Mutations in a nanobody against a gammaproteobacterial four-helix bundle

The starting design is a nanobody that rests its CDR loops against the helices of a four-helix bundle protein from Gammaproteobacteria.

Target: MRYLAQLPIWRSANRLLLEIEQAVRGFSRYHKYTIGQHLRETAMRIGQALHRAFSRRNSQIKMVQQVAELIDDIKMQIQLAKELHAFHSFG

Starting nanobody: DVQLVESGGGVVQPGGSLRLSCVASGYSLRRGRNGWYRQAPGKEREKVAHILFNGNTNYADSAKGRFTISRDESKNTVYLQMNSLRPEDTAAYYCRARDGLTPKNYWGQGTLVTVSS

Modelled complex:
Amino acid sequence: MRYLAQLPIWRSANRLLLEIEQAVRGFSRYHKYTIGQHLRETAMRIGQALHRAFSRRNSQIKMVQQVAELIDDIKMQIQLAKELHAFHSFG
Amino acid sequence: DVQLVESGGGVVQPGGSLRLSCVASGYSLRRGRNGWYRQAPGKEREKVAHILFNGNTNYADSAKGRFTISRDESKNTVYLQMNSLRPEDTAAYYCRARDGLTPKNYWGQGTLVTVSS
Repeated sequence: MRYLAQLPIWRSANRLLLEIEQAVRGFSRYHKYTIGQHLRETAMRIGQALHRAFSRRNSQIKMVQQVAELIDDIKMQIQLAKELHAFHSFG
Repeated sequence: DVQLVESGGGVVQPGGSLRLSCVASGYSLRRGRNGWYRQAPGKEREKVAHILFNGNTNYADSAKGRFTISRDESKNTVYLQMNSLRPEDTAAYYCRARDGLTPKNYWGQGTLVTVSS
């Protein structure tokens, strides 16, 4: 896994995925199954798209563009979760 | 259901300016990602600029310093201000809206920009 682990975009995306999983554990039951589900699903799709981009050289640019759009999607979902007061605490 | 309608294209001399508009109906431009793409004859469609839900913008290298994307949420409209136009900017310009929740992409019909002397 040395090549994938060396990519700055993988490190940043992996940290985001871990932070999303941790945060959603703290959501109320209602938010966990609404916006929390969207957050977790989108985070999972980012990891899958990155893995495919690393594995498939002939479509790597397209897959990286897909990852960028998914990251924009999850940023919007995070803002929505903040507006819904789904996060319990944020220092 | 969802429609994006571009306008503001036309013929202009090199160095001139145009302002493109994209009016959305059946979809709120407040959320997600909105952008402008272009396609010149014989070329693939390419991104020109996008604006995110939080107002952050991104431009293709060919557009930086000359083009400005903006959004007016009260009019449900996205704009592309194009200054210092060059012949190589000649293309059909398309509006794109991406709903980051579903996710779905919506495209307009295009508006033609011709830059020639």

Numbering is sequential along each chain. The binder's R33 (CDR1), R96 and R98 (CDR3) form salt bridges with an acidic patch, the target's E69, D72 and D73. In CDR2, L52 lies against target D72, and F53 against K75, M76 and Q79. All structures and binding changes here come from computational modelling, not measurement.

The first mutant, G100N with L101M in CDR3, is predicted to bind worse than the starting design. G100 made a backbone hydrogen bond to target Q77, and L101 leaned on H38. The mutant cannot be placed reliably, so the cause is unclear.

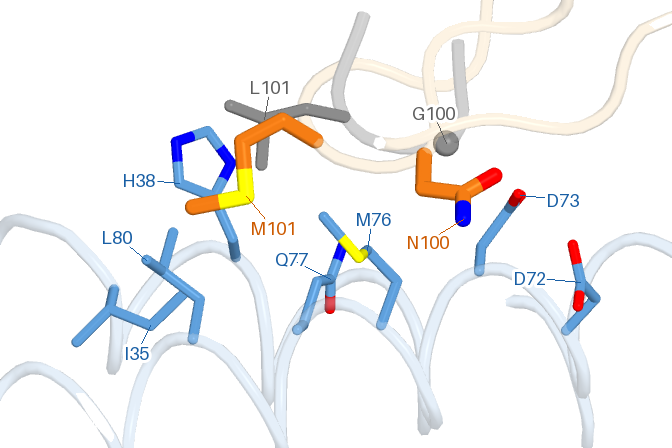
G100N and L101M near target H38, D73 and Q77, with old side chains gray, new ones orange and target residues blue. Here and below, any dashes link polar atoms that lie close in one sampled model; some don't hold up in repeat predictions, and the text doesn't count them.

R33D with R96N scores far below the starting design. R33 paired with target E69 and D72, and R96 with E69. No dependable pose emerges, plausibly because both positive charges are gone and aspartate would repel the acidic patch.

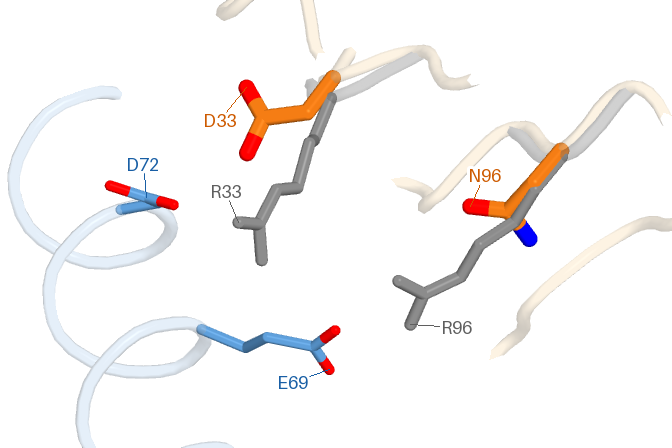
R33D and R96N overlaid on the earlier pose, near target E69 and D72.

F53I with R96N is predicted to bind far more weakly, again without a settled pose. Isoleucine lacks the flat ring that covered target K75, M76 and Q79, and asparagine cannot form a salt bridge with E69.

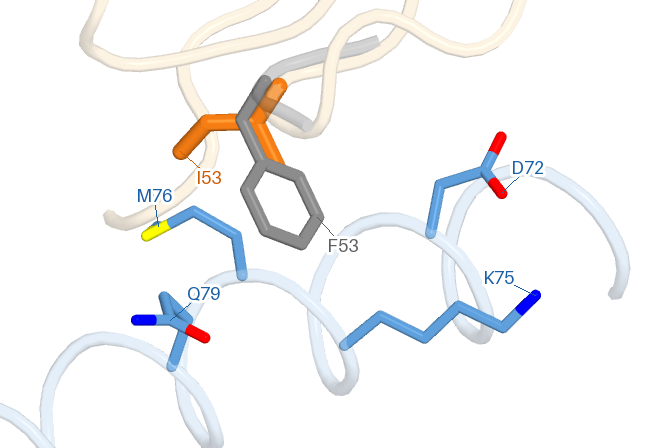
F53I overlaid on the earlier pose, near target K75, M76 and Q79.

L52T with G100N is predicted to bind better and becomes the running best. T52 touches target D72 as leucine did. N100 keeps the backbone bond to Q77, while its side chain hydrogen-bonds to D73 and fits against D73 and M76. A neutral hydrogen-bond donor suits an acidic neighbor, though neither mutation is tested alone. Since the first mutant also carried G100N, its setback may reflect L101M or the absence of L52T.

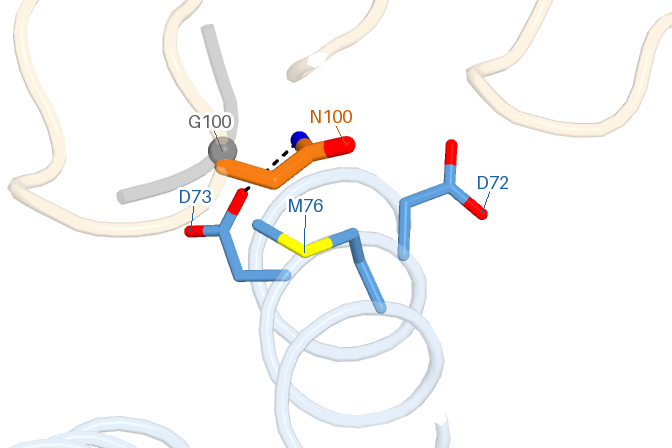
G100N beside target D72, D73 and M76.

R33K with N100L scores far below the running best, and its placement is uncertain. Lysine keeps the charge but lacks the reach and broad tip of the arginine, which touched target E69 and paired with D72. Leucine cannot replace asparagine's hydrogen bond to D73.

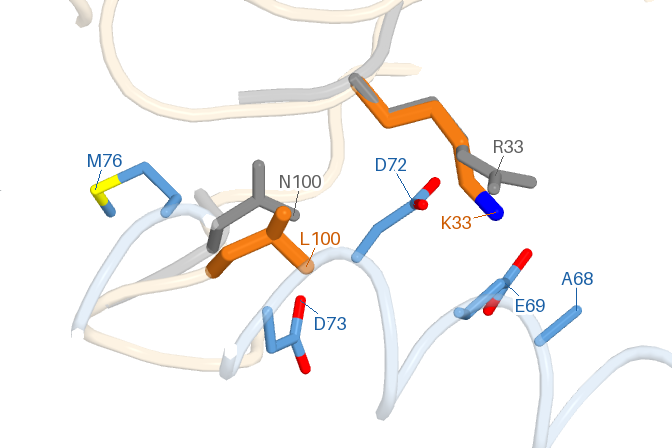
R33K and N100L overlaid on the earlier pose, near target E69, D72 and D73.

Combining R31Y in CDR1 with F53P gives much weaker predicted binding. R31 only grazed target M76, whereas F53 covered K75 and M76. Proline removes that aromatic surface and may distort CDR2, but there is no reliable pose to confirm this.

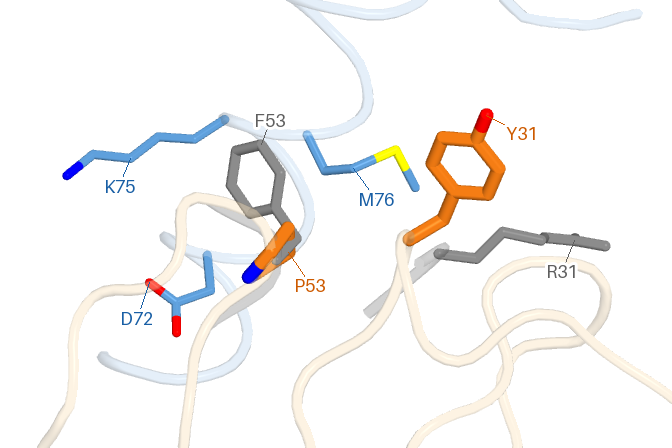
R31Y and F53P overlaid on the earlier pose, near target K75 and M76.

F53A with R98H is predicted to bind far worse and finds no clear position. R98 bridged target E69 and D73, a role that the shorter, mostly neutral histidine is unlikely to fill. Alanine also leaves little to cover K75 and M76.

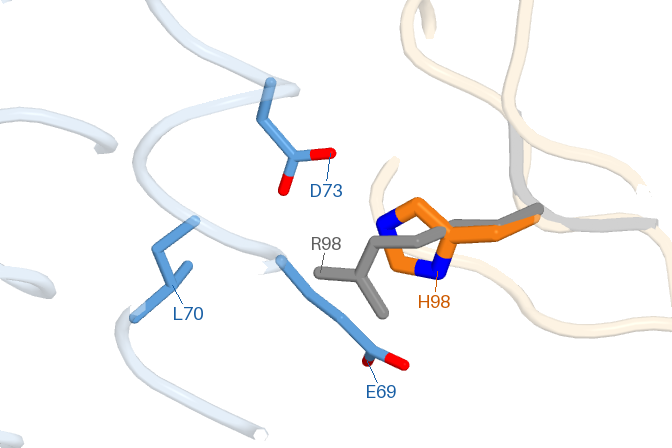
R98H overlaid on the earlier pose, near target E69, L70 and D73.

R96N with N100D also falls far below the running best, with no trustworthy pose. Besides giving up the charge that paired with target E69, it probably sets a repelling carboxylate where asparagine donated a hydrogen bond to D73.

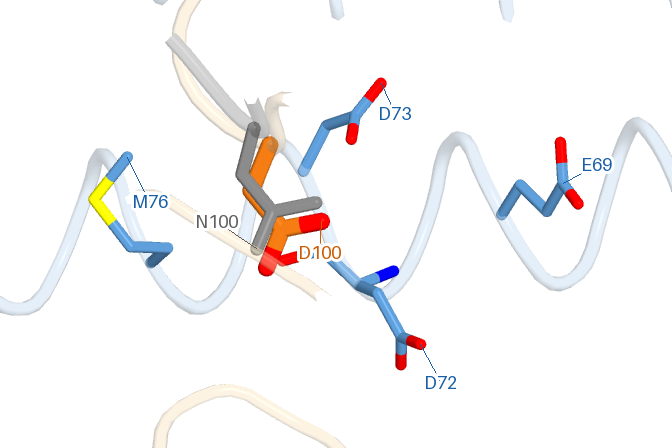
N100D overlaid on the earlier pose, near target D72, D73 and M76.

F53D with N100S is predicted to bind more weakly. S100 reproduces asparagine's contacts with target D73, M76 and Q77, but D53 touches only M76 and loses K75. CDR3 also shifts: L101 leaves target H38 for M76, T102 takes over its backbone bond to H38, and R98 approaches the like-charged target R45. The lost ring or this rearrangement could explain the decline.

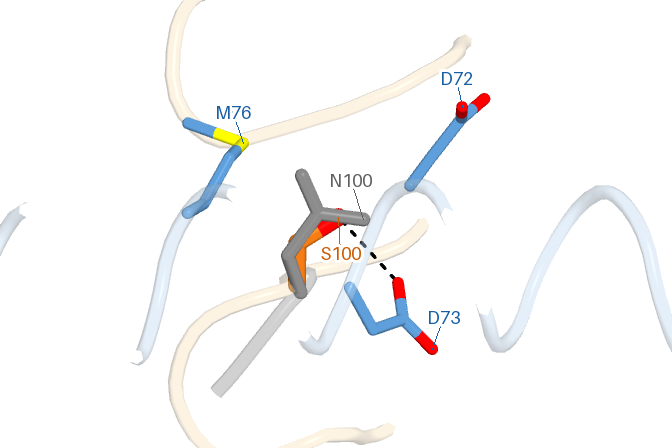
N100S beside target D72, D73 and M76.

F53W with L101A scores below the running best. Tryptophan keeps target K75 and M76, reaches Q79 and hydrogen-bonds to D72. A101 touches M76 and makes a backbone bond to Q77, but gives up leucine's hold on H38, whose backbone bond passes to binder T102. R98 also stops packing against E69. These CDR3 losses may outweigh the larger ring's added contacts.

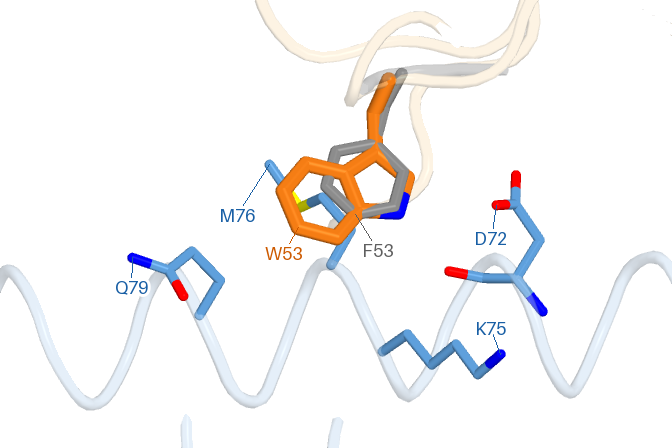
F53W beside target D72, K75, M76 and Q79.

For R96G with L101Q, predicted binding is far worse and the pose is unresolved. Glycine removes the side chain that paired with target E69, and glutamine puts a polar group where leucine's nonpolar surface met H38.

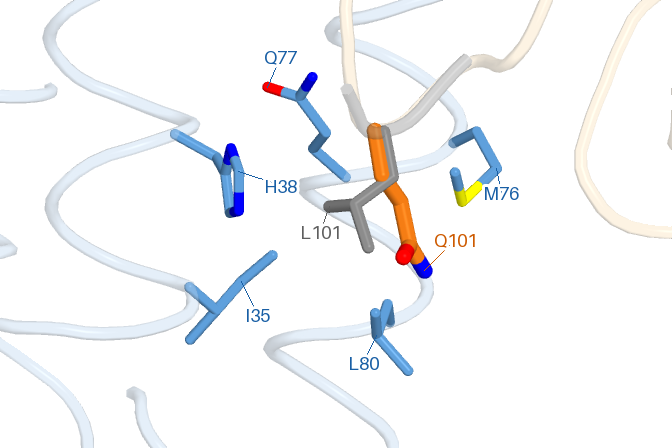
L101Q overlaid on the earlier pose, near target I35, H38 and L80.

R33K with R96G is predicted to bind much more weakly and cannot be placed with confidence. The replaced arginines paired with target D72 and E69, respectively, and a lone lysine apparently cannot compensate.

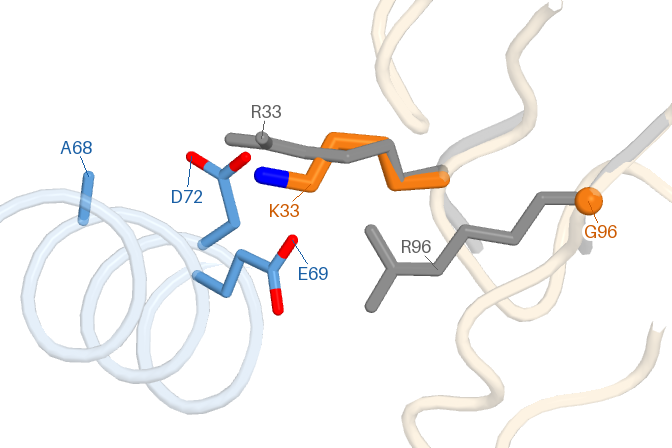
R33K and R96G overlaid on the earlier pose, near target A68, E69 and D72.

F53Y with R98S scores far lower, likewise without a firm pose. Tyrosine retains a ring that could cover target K75 and M76, so the likelier cause is serine's inability to bridge E69 and D73, although the added hydroxyl could also matter.

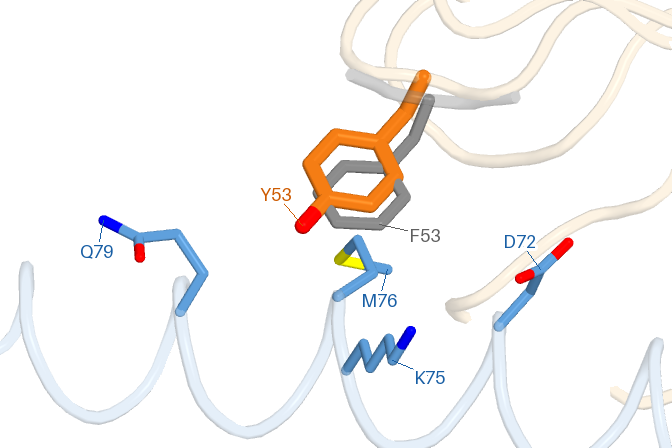
F53Y overlaid on the earlier pose, near target K75, M76 and Q79.

N54D in CDR2 with P103G in CDR3 is predicted to bind more tightly and becomes the running best. N54 had no lasting contact, while D54 brushes target K75, a complementary charge. P103 grazed target R45 and D73, and G103 grazes only D73. L101 now also rests on M76, perhaps because glycine loosens the loop. These small changes do not show which mutation helps.

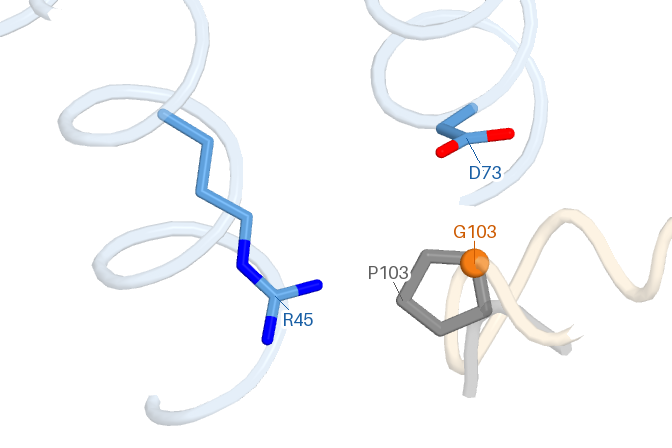
P103G near target R45 and D73.

R98G with L101A scores far below the new running best and yields no convincing pose. It removes the arginine linking target E69 and D73, and trims the leucine that lay against H38 and M76. An earlier mutant with L101A stayed in place, which points toward R98G as the more disruptive change.

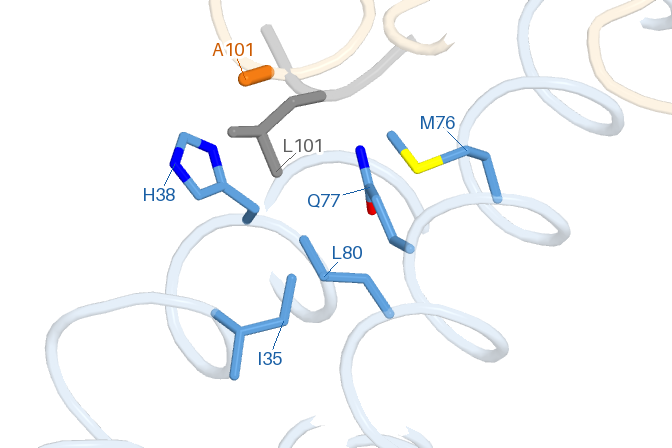
L101A overlaid on the earlier pose, near target H38, M76 and Q77.

F53R with L101I is predicted to bind far worse. R53 keeps target M76 but loses K75, whose charge it shares. I101 still touches H38 and M76, adds packing on Q77 and keeps the backbone bond there, but loses the one to H38. Binder N100 gains a hydrogen bond to D72. The contacts only partly explain so large a drop.

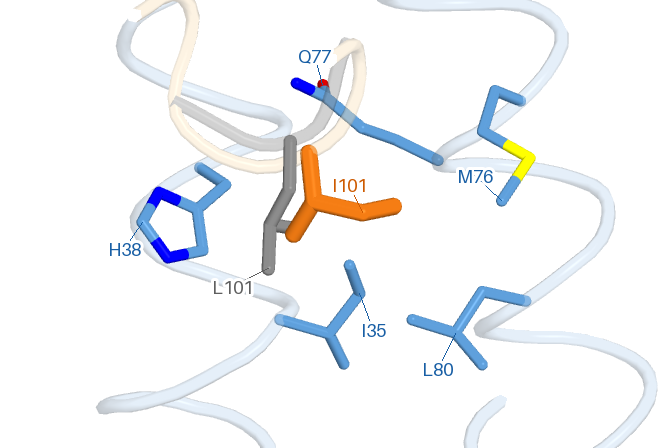
L101I beside target H38, M76 and Q77.

The best design overall carries L52T, N54D, G100N and P103G. It is predicted to bind far better than the starting design, with moderate confidence in its modelled interface.

Final nanobody: DVQLVESGGGVVQPGGSLRLSCVASGYSLRRGRNGWYRQAPGKEREKVAHITFDGNTNYADSAKGRFTISRDESKNTVYLQMNSLRPEDTAAYYCRARDNLTGKNYWGQGTLVTVSS

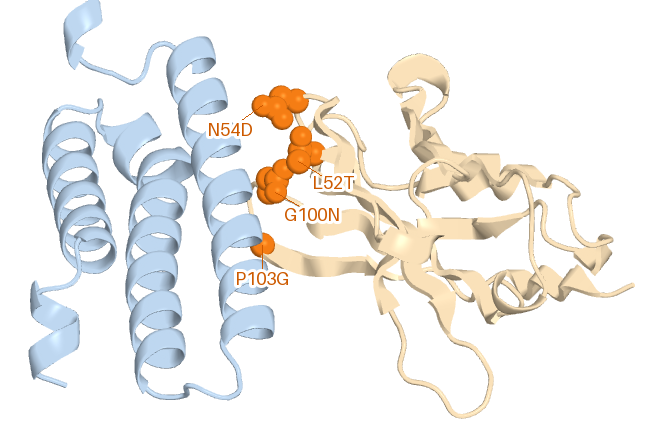
The final complex, with the target pale blue, the binder pale orange and side chains that differ from the start as orange spheres.

The predictions favor a binder that meets this target's acidic patch with arginines: R33 for D72, R96 for E69, and R98 for both E69 and D73. Every mutant replacing any of them scores far lower. At binder position 100, they favor a small, neutral hydrogen-bond donor for target D73, with asparagine in the best design and serine making the same contacts. Nonpolar packing comes from binder F53 on target K75 and M76, and from L101 on H38 and M76, where its backbone also bonds to H38 and Q77. At the edges, binder T52, D54 and G103 accompany the predicted gains.

The predictions argue against shortening or neutralizing those arginines, putting an acidic or purely nonpolar side chain at position 100, and replacing F53 or L101. Because mutations are always tested in pairs, each individual preference remains an inference.